# Mutating an antibody Fv against enzyme IIA-ntr

The target is the putative nitrogen regulatory IIA protein (enzyme IIA-ntr) from Lentisphaera.

Target sequence: MNLINYIDRQRVIFLEANEINSALEEMVEASREKVNNSDNFLQALINREELMSTGFGFGIAYPHAKTPDIDEFFITIGISKAGIDWKSFDQKDAQLIFMIGGPDGQQDIYLKLLAGLSSFLKNSQLHDQLTNFCEDIDSFYQFIVKNLN

Starting Fv, with heavy and light chains each numbered sequentially: VH: EVQLVESGPALVKPTQTLTLTCSFSGFSLSKEFSNFSWIRQPPGKALEWLALISTIDGAEYITYSSSLKTRLTISKDTSKSQVVLTMTNMDPVDTATYYCARGRLGGTPFLFLFDLWGRGTLVTVSS VL: QPVLTQPPSASGTPGQRVTISCSGSSSSLGFYIISWYQQVPGTAPKLLIYGNNIRPSGVPDRFSGSKSATSASLAISGLQSEDEADYYCAATDGSLGSSVVFGGGTKLTVL

Modelled complex:
Amino acid sequence: MNLINYIDRQRVIFLEANEINSALEEMVEASREKVNNSDNFLQALINREELMSTGFGFGIAYPHAKTPDIDEFFITIGISKAGIDWKSFDQKDAQLIFMIGGPDGQQDIYLKLLAGLSSFLKNSQLHDQLTNFCEDIDSFYQFIVKNLN
Amino acid sequence: EVQLVESGPALVKPTQTLTLTCSFSGFSLSKEFSNFSWIRQPPGKALEWLALISTIDGAEYITYSSSLKTRLTISKDTSKSQVVLTMTNMDPVDTATYYCARGRLGGTPFLFLFDLWGRGTLVTVSS
Amino acid sequence: QPVLTQPPSASGTPGQRVTISCSGSSSSLGFYIISWYQQVPGTAPKLLIYGNNIRPSGVPDRFSGSKSATSASLAISGLQSEDEADYYCAATDGSLGSSVVFGGGTKLTVL
């Protein structure tokens, strides 16, 4: 699976929010071209977080939701320089947030995207360079293109 | 109250197929999240993980020990509150106590905590 | 998947601090998540530590876990006679459908 096909530079953004719901609002707004009803998608993301936090640990979070208001899977990436408490197991704030949106009923594709991102998280250079990537979004995007292809 | 109970034959002949059932009670099974594993321990030897079946966001994932994957099948029946392991072509080296364990997901799909174990069931493969 | 190596045995006297190591066979534990289990002979294992260093409710605070790039450790401070047991580390790599690997176990004797 070629994860870069779901990512667009225009949906790789810096976040100003300092808590989960506000960060999700910013990321949904950055994704407005992919979503027919942004309020419904935002609420789906919030509802999903309440079942079980999507804090991955190691400074990363994986918010995700399905809704009939999305036609095609996509990934939006948020960068929080200050970090956001995503309730991760290691109690580390999330600085890199991979939001996944998709249509209802295609759960297997959705979980393949999560699996591919989880495999990418074994990349030691991502974590060695996390601070630098939080300061340099173009450098981060180049790294993503090189490693998710 | 909250427990896992393994059941199956105590004695199996070589080449036969072993079927073990893990029955769980005292907790509700989420449609969205669950995680169960089988682990074995030959007498006097180390724990060996065999297989896992998990539900994550309503989708099922199954993983087997790489050395044993051709012999193993795991399944879950939520209506019966059961997880079943099948192991083909049994051999005397497979003599072990077989444990069922619940894994708890800690907000990520990879955080496996075996926080609840059954008492285990000894399976002896005759020589 | 790593091979996890533990010393086959460890010992200490009551009141002492003992550490049990768990190291990967290749180069790094990396982003593997480590858990530790206590097994009193004749019983099922019990979770002691998860998430590298987190104690579940009901585990005494004299048990602690740590992890570096190359190894993990379980420390038992204020050693007590009831701590005599086998101790296993386990690792998972954080992928969806990830496998689990156990270490070979360490028999702790309280002298």

All structures and binding effects here are computed rather than measured, and could be mistaken.

## Variant 1

Heavy Gly103 to Leu changes a residue with no steady target contact, and heavy Thr108 to Ser changes one that grazes target Gly55, Phe56 and Gly57. The variant is predicted to bind worse than the starting design, which is retained. Ser108 packs against target Phe56 and Leu103 makes no steady contact, so the contacts do not explain the drop.

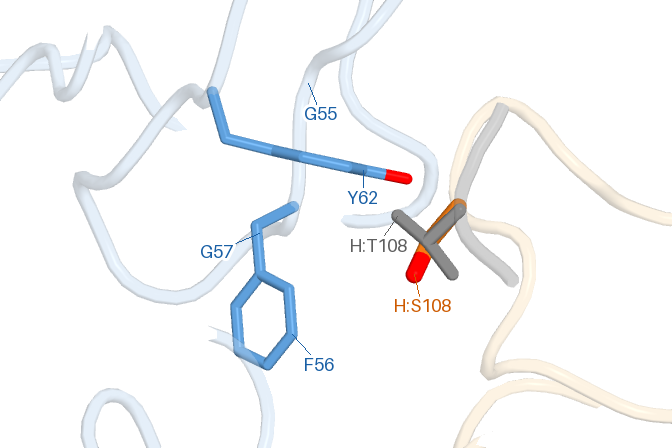
Heavy Thr108 to Ser near target Gly55, Phe56 and Tyr62, with the old side chain gray, the new one orange and target residues blue. In every panel, a dashed line is a polar contact in that particular model; the description keeps to bonds found in a majority of the models.

## Variant 2

Heavy Phe33 to Val comes with heavy Leu111 to Pro. The phenylalanine rests on target Arg48, Leu51 and Met52, and the leucine on target Phe89. Predicted binding is far looser than for the best design so far, and both mutations are dropped. No reliable pose emerges. Losing the aromatic ring or constraining CDR-H3 with proline could be responsible.

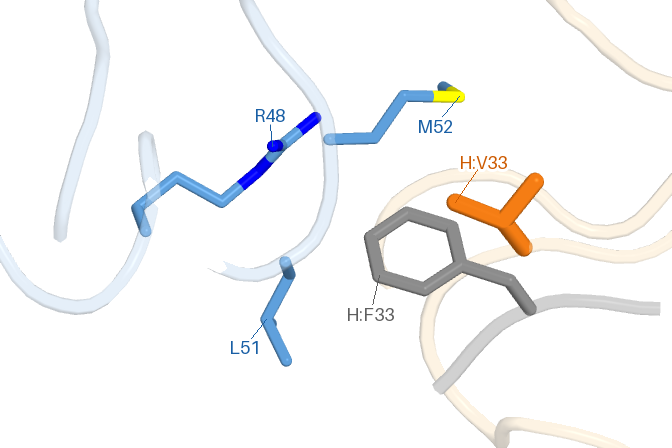
Heavy Phe33 to Val beside target Arg48, Leu51 and Met52.

## Variant 3

Heavy Ile56 to Val and light Gly51 to Arg alter residues that only brush target Gln107 and Phe89, respectively. Predicted binding is flat, and neither is kept. Neither new residue holds a steady contact, suggesting that both positions are peripheral.

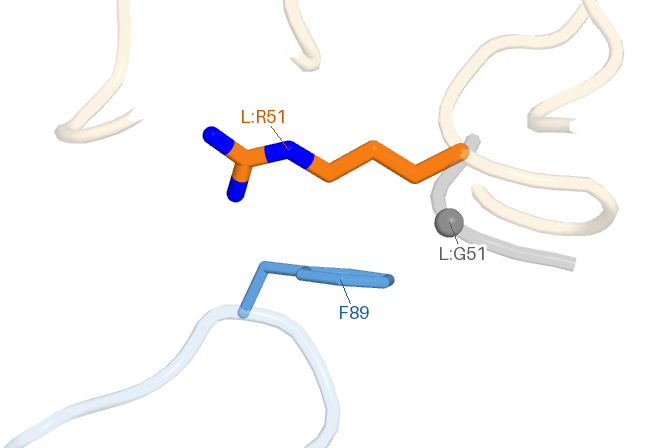
Light Gly51 to Arg near target Phe89.

## Variant 4

The mutations are heavy Thr55 to Asn, heavy Gly107 to Pro and light Leu96 to Phe. Thr55 has no steady contact, Gly107 skims the target loop from Met52 to Gly55, and Leu96 lies against target Leu114 and Ala115. The variant is predicted to bind about as well and is set aside. Pro107 meets target Phe89, while Phe96 meets target Tyr62 and Leu114, perhaps exchanging one set of contacts for an equivalent one.

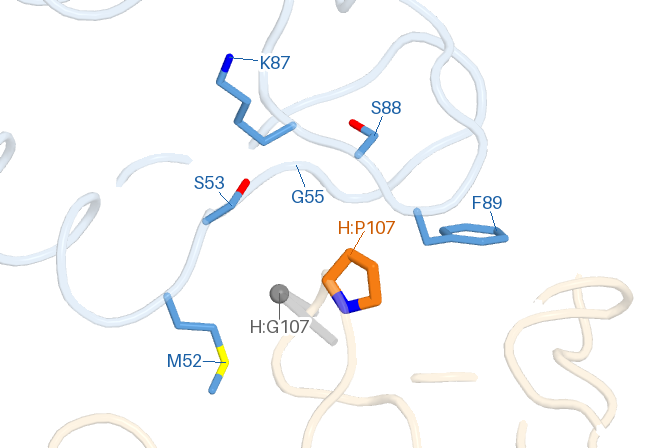
Heavy Gly107 to Pro among target Met52, Ser53, Gly55 and Phe89.

## Variant 5

Heavy Gly58 to Asn, Gly107 to Phe and Phe110 to Trp all add bulk. Gly58 grazes target Gln107, Gly107 skims the target's Met52 loop, and Phe110 contacts target Phe56. The binder is expected to be far looser, so none is kept. It cannot be placed confidently on the target. Crowding is plausible, but no single mutation can be blamed.

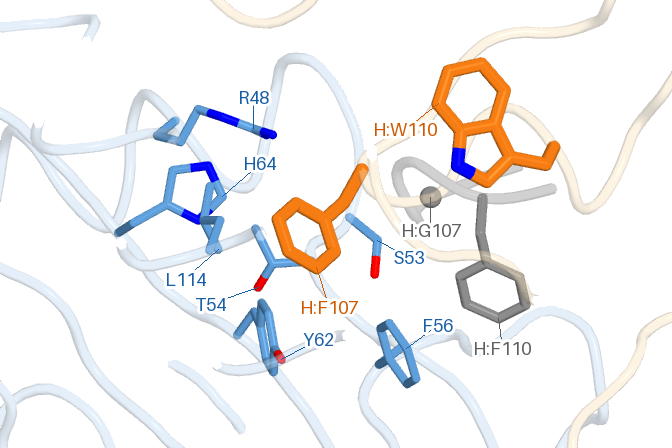
Heavy Gly107 to Phe and Phe110 to Trp, laid onto the earlier pose, near target Ser53, Phe56, Tyr62 and His64.

## Variant 6

Heavy Leu111 to Phe changes a packing partner of target Phe89, and light Ser95 to Gln changes a hydrogen-bond partner of target Lys122. Predicted binding is down, and the pair is discarded. Both residues keep their neighbours, but Gln95 only leans on the lysine. The missing hydrogen bond may account for the loss.

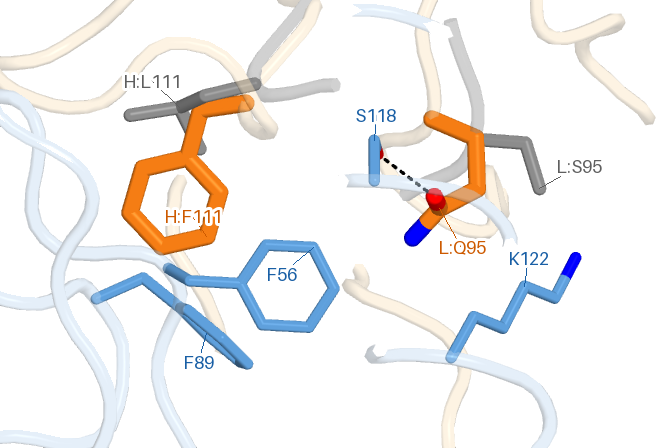
Light Ser95 to Gln and heavy Leu111 to Phe near target Lys122 and Phe89, with the old binder laid onto the new pose.

## Variant 7

Heavy Phe33 to His and heavy Leu111 to Glu replace the side chains resting on the target's Arg48, Leu51 and Met52 patch and on its Phe89. The variant is predicted to bind worse and is dropped. The pose shifts: His33 retains only target Leu51, Glu111 has no steady contact, and light Asp93 loses its salt bridge to target Lys122. Polar side chains probably suit these largely hydrophobic surfaces poorly.

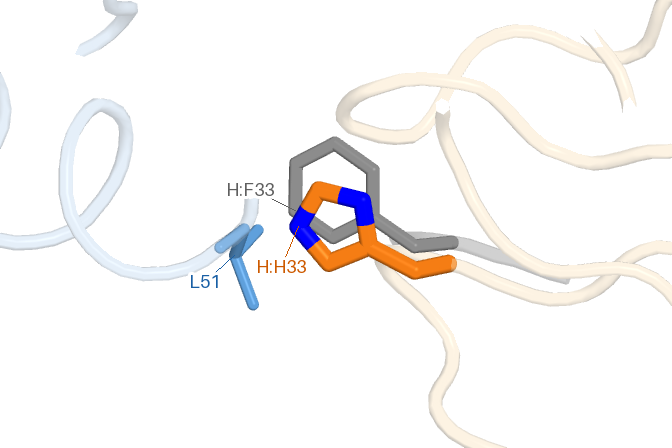
Heavy Phe33 to His beside target Leu51, with the old binder laid onto the new pose.

## Variant 8

Heavy Tyr61 to Asp removes a ring lying on target Leu111, while heavy Leu111 to Ile reshapes the partner of target Phe89. Modelled binding is on par with the best design so far, which stays. Ile111 preserves its contact and Asp61 does not, hinting that the tyrosine contributes little.

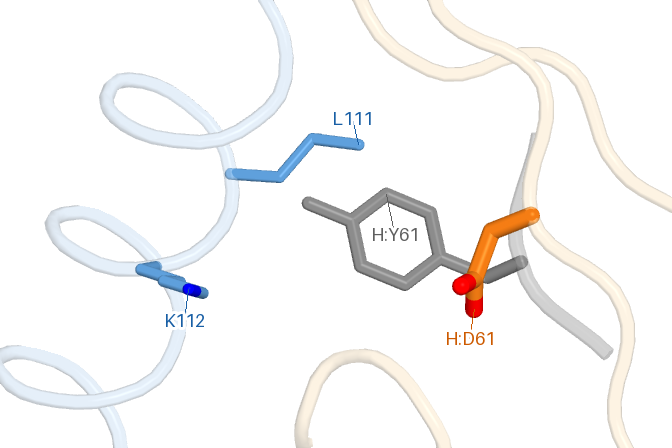
Heavy Tyr61 to Asp near target Leu111 and Lys112.

## Variant 9

Heavy Phe33 to Pro takes the ring off target Arg48, Leu51 and Met52, and light Ser95 to Ala removes the hydroxyl bonded to target Lys122. Predicted binding is down, so neither is kept. In a shifted pose, Pro33 misses target Arg48, Ala95 makes no hydrogen bond, and heavy Asp57 loses its links to target Arg48 and His64. Either original residue may help hold the binder in register.

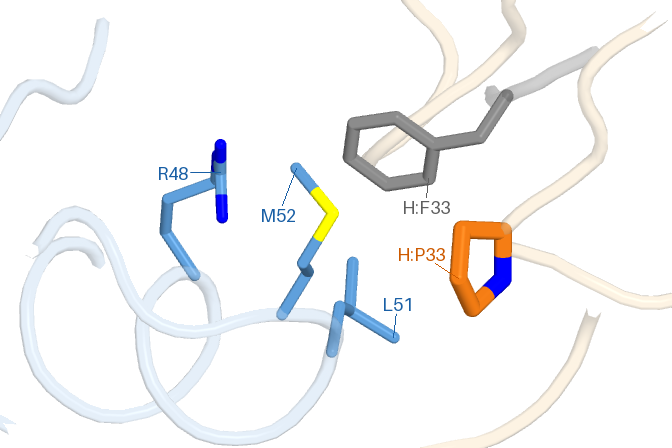
Heavy Phe33 to Pro beside target Arg48, Leu51 and Met52.

## Variant 10

Heavy Gly107 to Pro and light Gly94 to Asn replace glycines that lightly touch the target's Met52 loop and Phe56, respectively. The variant is predicted to bind about as well and is not adopted. Pro107 makes only glancing contacts. Asn94 packs against target Phe56 and hydrogen-bonds to its backbone, a gain perhaps offset by the cost of shedding water.

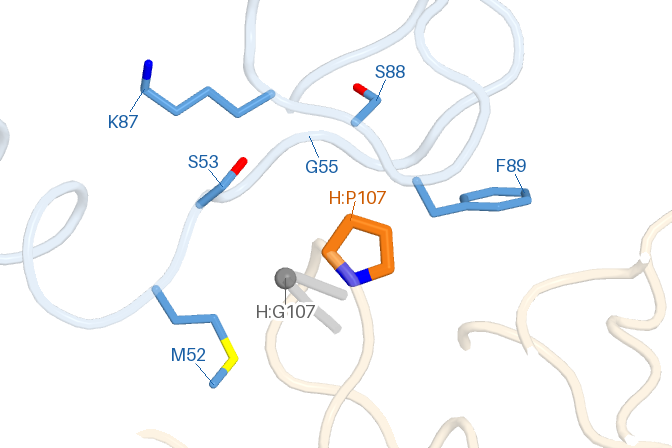
Heavy Gly107 to Pro near target Met52, Ser53, Lys87 and Phe89.

## Variant 11

The mutations are heavy Gly107 to Asn, light Gly30 to Arg and light Gly94 to Pro. Gly107 skims the target's Met52 loop, Gly30 has no steady contact, and Gly94 brushes target Phe56. The binder is expected to be tighter and becomes the best design so far. Asn107 forms a backbone-to-backbone hydrogen bond with target Ser53, Arg30 makes a salt bridge with target Asp128, and Pro94 sits against target Phe56. Charge pairing and stiffer loops could both help, though their shares cannot be separated.

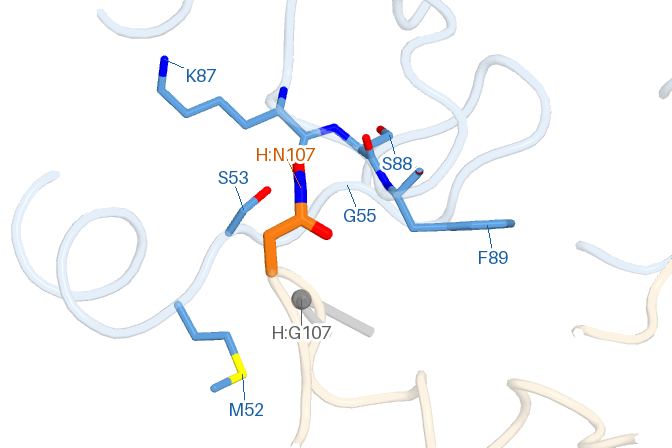
Heavy Gly107 to Asn among target Met52, Ser53, Gly55 and Phe89.

## Variant 12

Heavy Gly106 to Val and Pro109 to Leu both alter neighbours of target Met52, which the glycine grazes and the proline packs against. Predicted binding is up, and both are carried forward. Val106 has no steady contact, but Leu109 lies against target Tyr62 and His64, with its backbone hydrogen-bonded to that tyrosine. Heavy Asp57 gains a hydrogen bond to target Tyr110, while heavy Asn107 loses its bond to target Ser53. A reshaped CDR-H3 may fit the aromatic surface better.

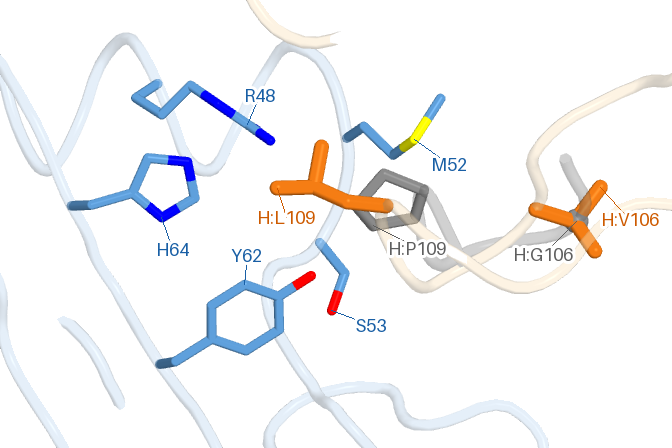
Heavy Pro109 to Leu and Gly106 to Val near target Met52, Tyr62 and His64.

## Variant 13

Heavy Ser54 to Ala changes a residue without steady contact, and heavy Phe110 to Leu shrinks one now resting on target Ser118. The variant is predicted to bind better, and both mutations are kept. Neither new residue steadily touches the target, and heavy Leu111 leaves target Phe89. However, heavy Asn107 gains hydrogen bonds to the target's Tyr62 and Gly55 backbone, and heavy Thr108 gains one to target Arg48. The benefit seems indirect, perhaps from giving CDR-H3 room to settle.

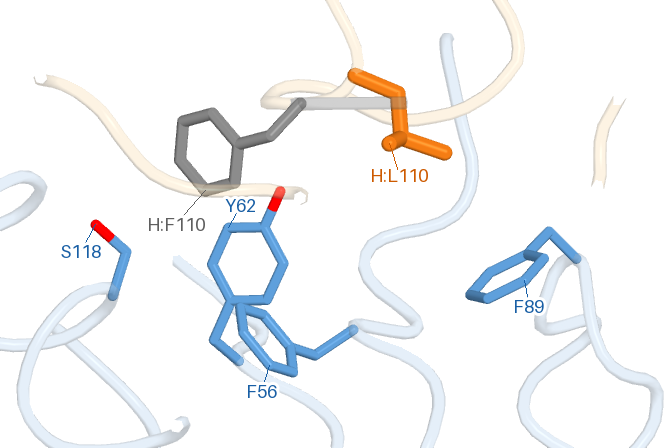
Heavy Phe110 to Leu among target Phe56, Tyr62, Phe89 and Ser118.

## Variant 14

Heavy Gly58 to Arg changes a residue grazing target Gln107, and light Asp93 to Ala changes the salt-bridge partner of target Lys122. Modelled binding is far looser than for the best design so far, and both are rejected. Arg58 still only grazes its neighbour, Ala93 cannot pair with the lysine, and light Pro94 and Leu96 lose contacts too. The broken salt bridge is the likeliest cause, though the arginine may contribute.

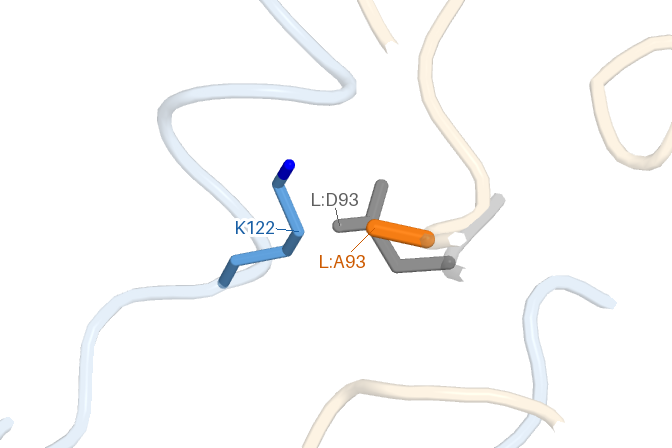
Light Asp93 to Ala beside target Lys122.

## Variant 15

Heavy Glu60 to Lys reverses a charge that brushes target Leu111, and heavy Leu109 to Asn replaces a side chain packed against target Tyr62. Predicted binding is down, so neither is kept. Asn109 turns to target Phe56 and bonds to its backbone, while heavy Asn107 and Thr108 also lose hold of target Tyr62. The leucine may help seat the whole loop on that ring.

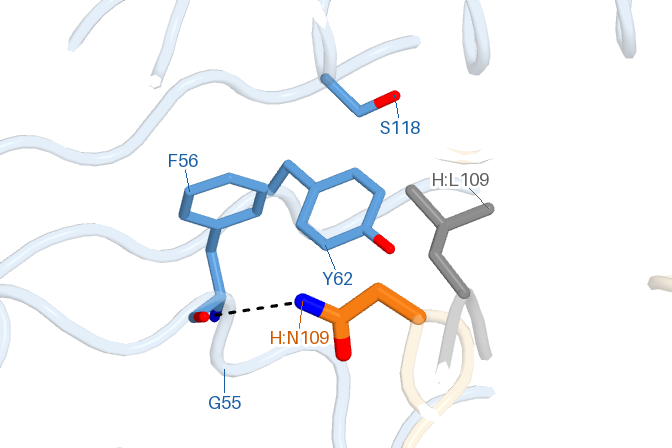
Heavy Leu109 to Asn near target Gly55, Phe56, Tyr62 and Ser118.

## Variant 16

Heavy Thr108 to Gln comes with light Phe31 to Tyr. Thr108 bonds to target Arg48 and touches Tyr62, while Phe31 nestles among target Phe58, Lys122, Asn123, Ser124 and His127. The variant is predicted to bind worse and is dropped. Gln108 adds a hydrogen bond to target His64 and Tyr31 adds one to target Asp128. Yet Tyr31 packs only against target His127, and light Ser95 loses its bond to target Lys122. These losses probably outweigh the new bonds.

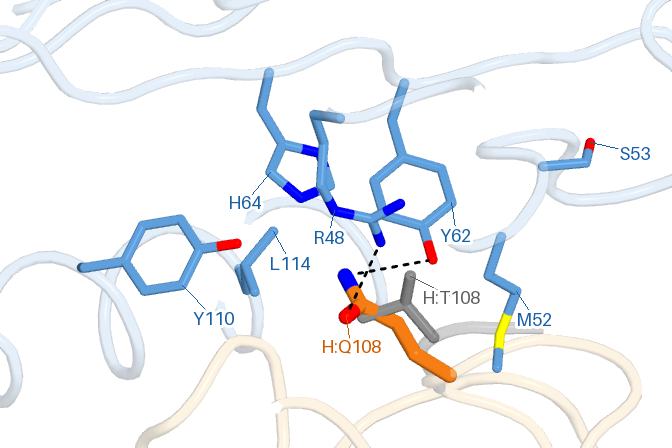
Heavy Thr108 to Gln among target Arg48, Tyr62 and His64.

## The final design and what the target wants

The overall best is variant 13, predicted to bind far better than the start. It carries heavy Ser54 to Ala, Gly106 to Val, Gly107 to Asn, Pro109 to Leu and Phe110 to Leu, with light Gly30 to Arg and Gly94 to Pro.

Final sequence: VH: EVQLVESGPALVKPTQTLTLTCSFSGFSLSKEFSNFSWIRQPPGKALEWLALIATIDGAEYITYSSSLKTRLTISKDTSKSQVVLTMTNMDPVDTATYYCARGRLVNTLLLFLFDLWGRGTLVTVSS VL: QPVLTQPPSASGTPGQRVTISCSGSSSSLRFYIISWYQQVPGTAPKLLIYGNNIRPSGVPDRFSGSKSATSASLAISGLQSEDEADYYCAATDPSLGSSVVFGGGTKLTVL

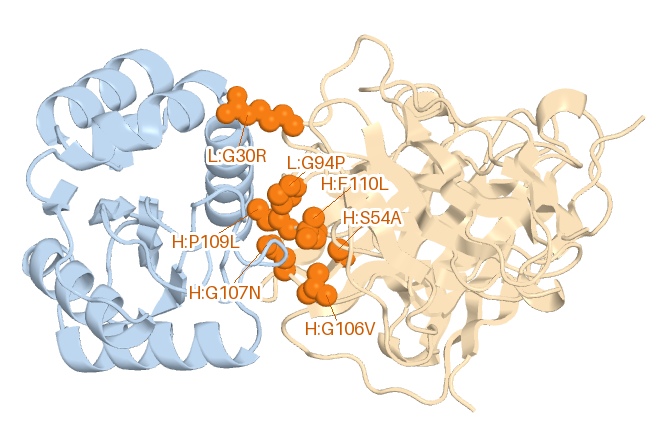
The final complex, with the target pale blue, the binder pale orange and side chains that differ from the start as orange spheres.

Because mutations always come in groups, the preference at any one position is an inference. On the heavy chain, the predictions favor aromatic Phe33 over target Arg48, Leu51 and Met52, and acidic Asp57 engaging target Arg48, His64 and Tyr110. Around target Tyr62, they favor small polar residues at heavy 107 and 108 and hydrophobic leucine at 109, with leucine rather than a ring at 110.

On the light chain, they favor opposite charges: Asp93 for target Lys122, supported by the Ser95 hydroxyl, and Arg30 for target Asp128. Nonpolar Phe31 and Pro94 cover target Phe58, with Pro94 also on target Phe56, while Leu96 lies on the helix bearing target Leu114.

The predictions argue against replacing heavy Phe33, adding large rings at heavy 107 and 110 together, disrupting the contacts with target Lys122, or trading broad hydrophobic packing for an extra hydrogen bond.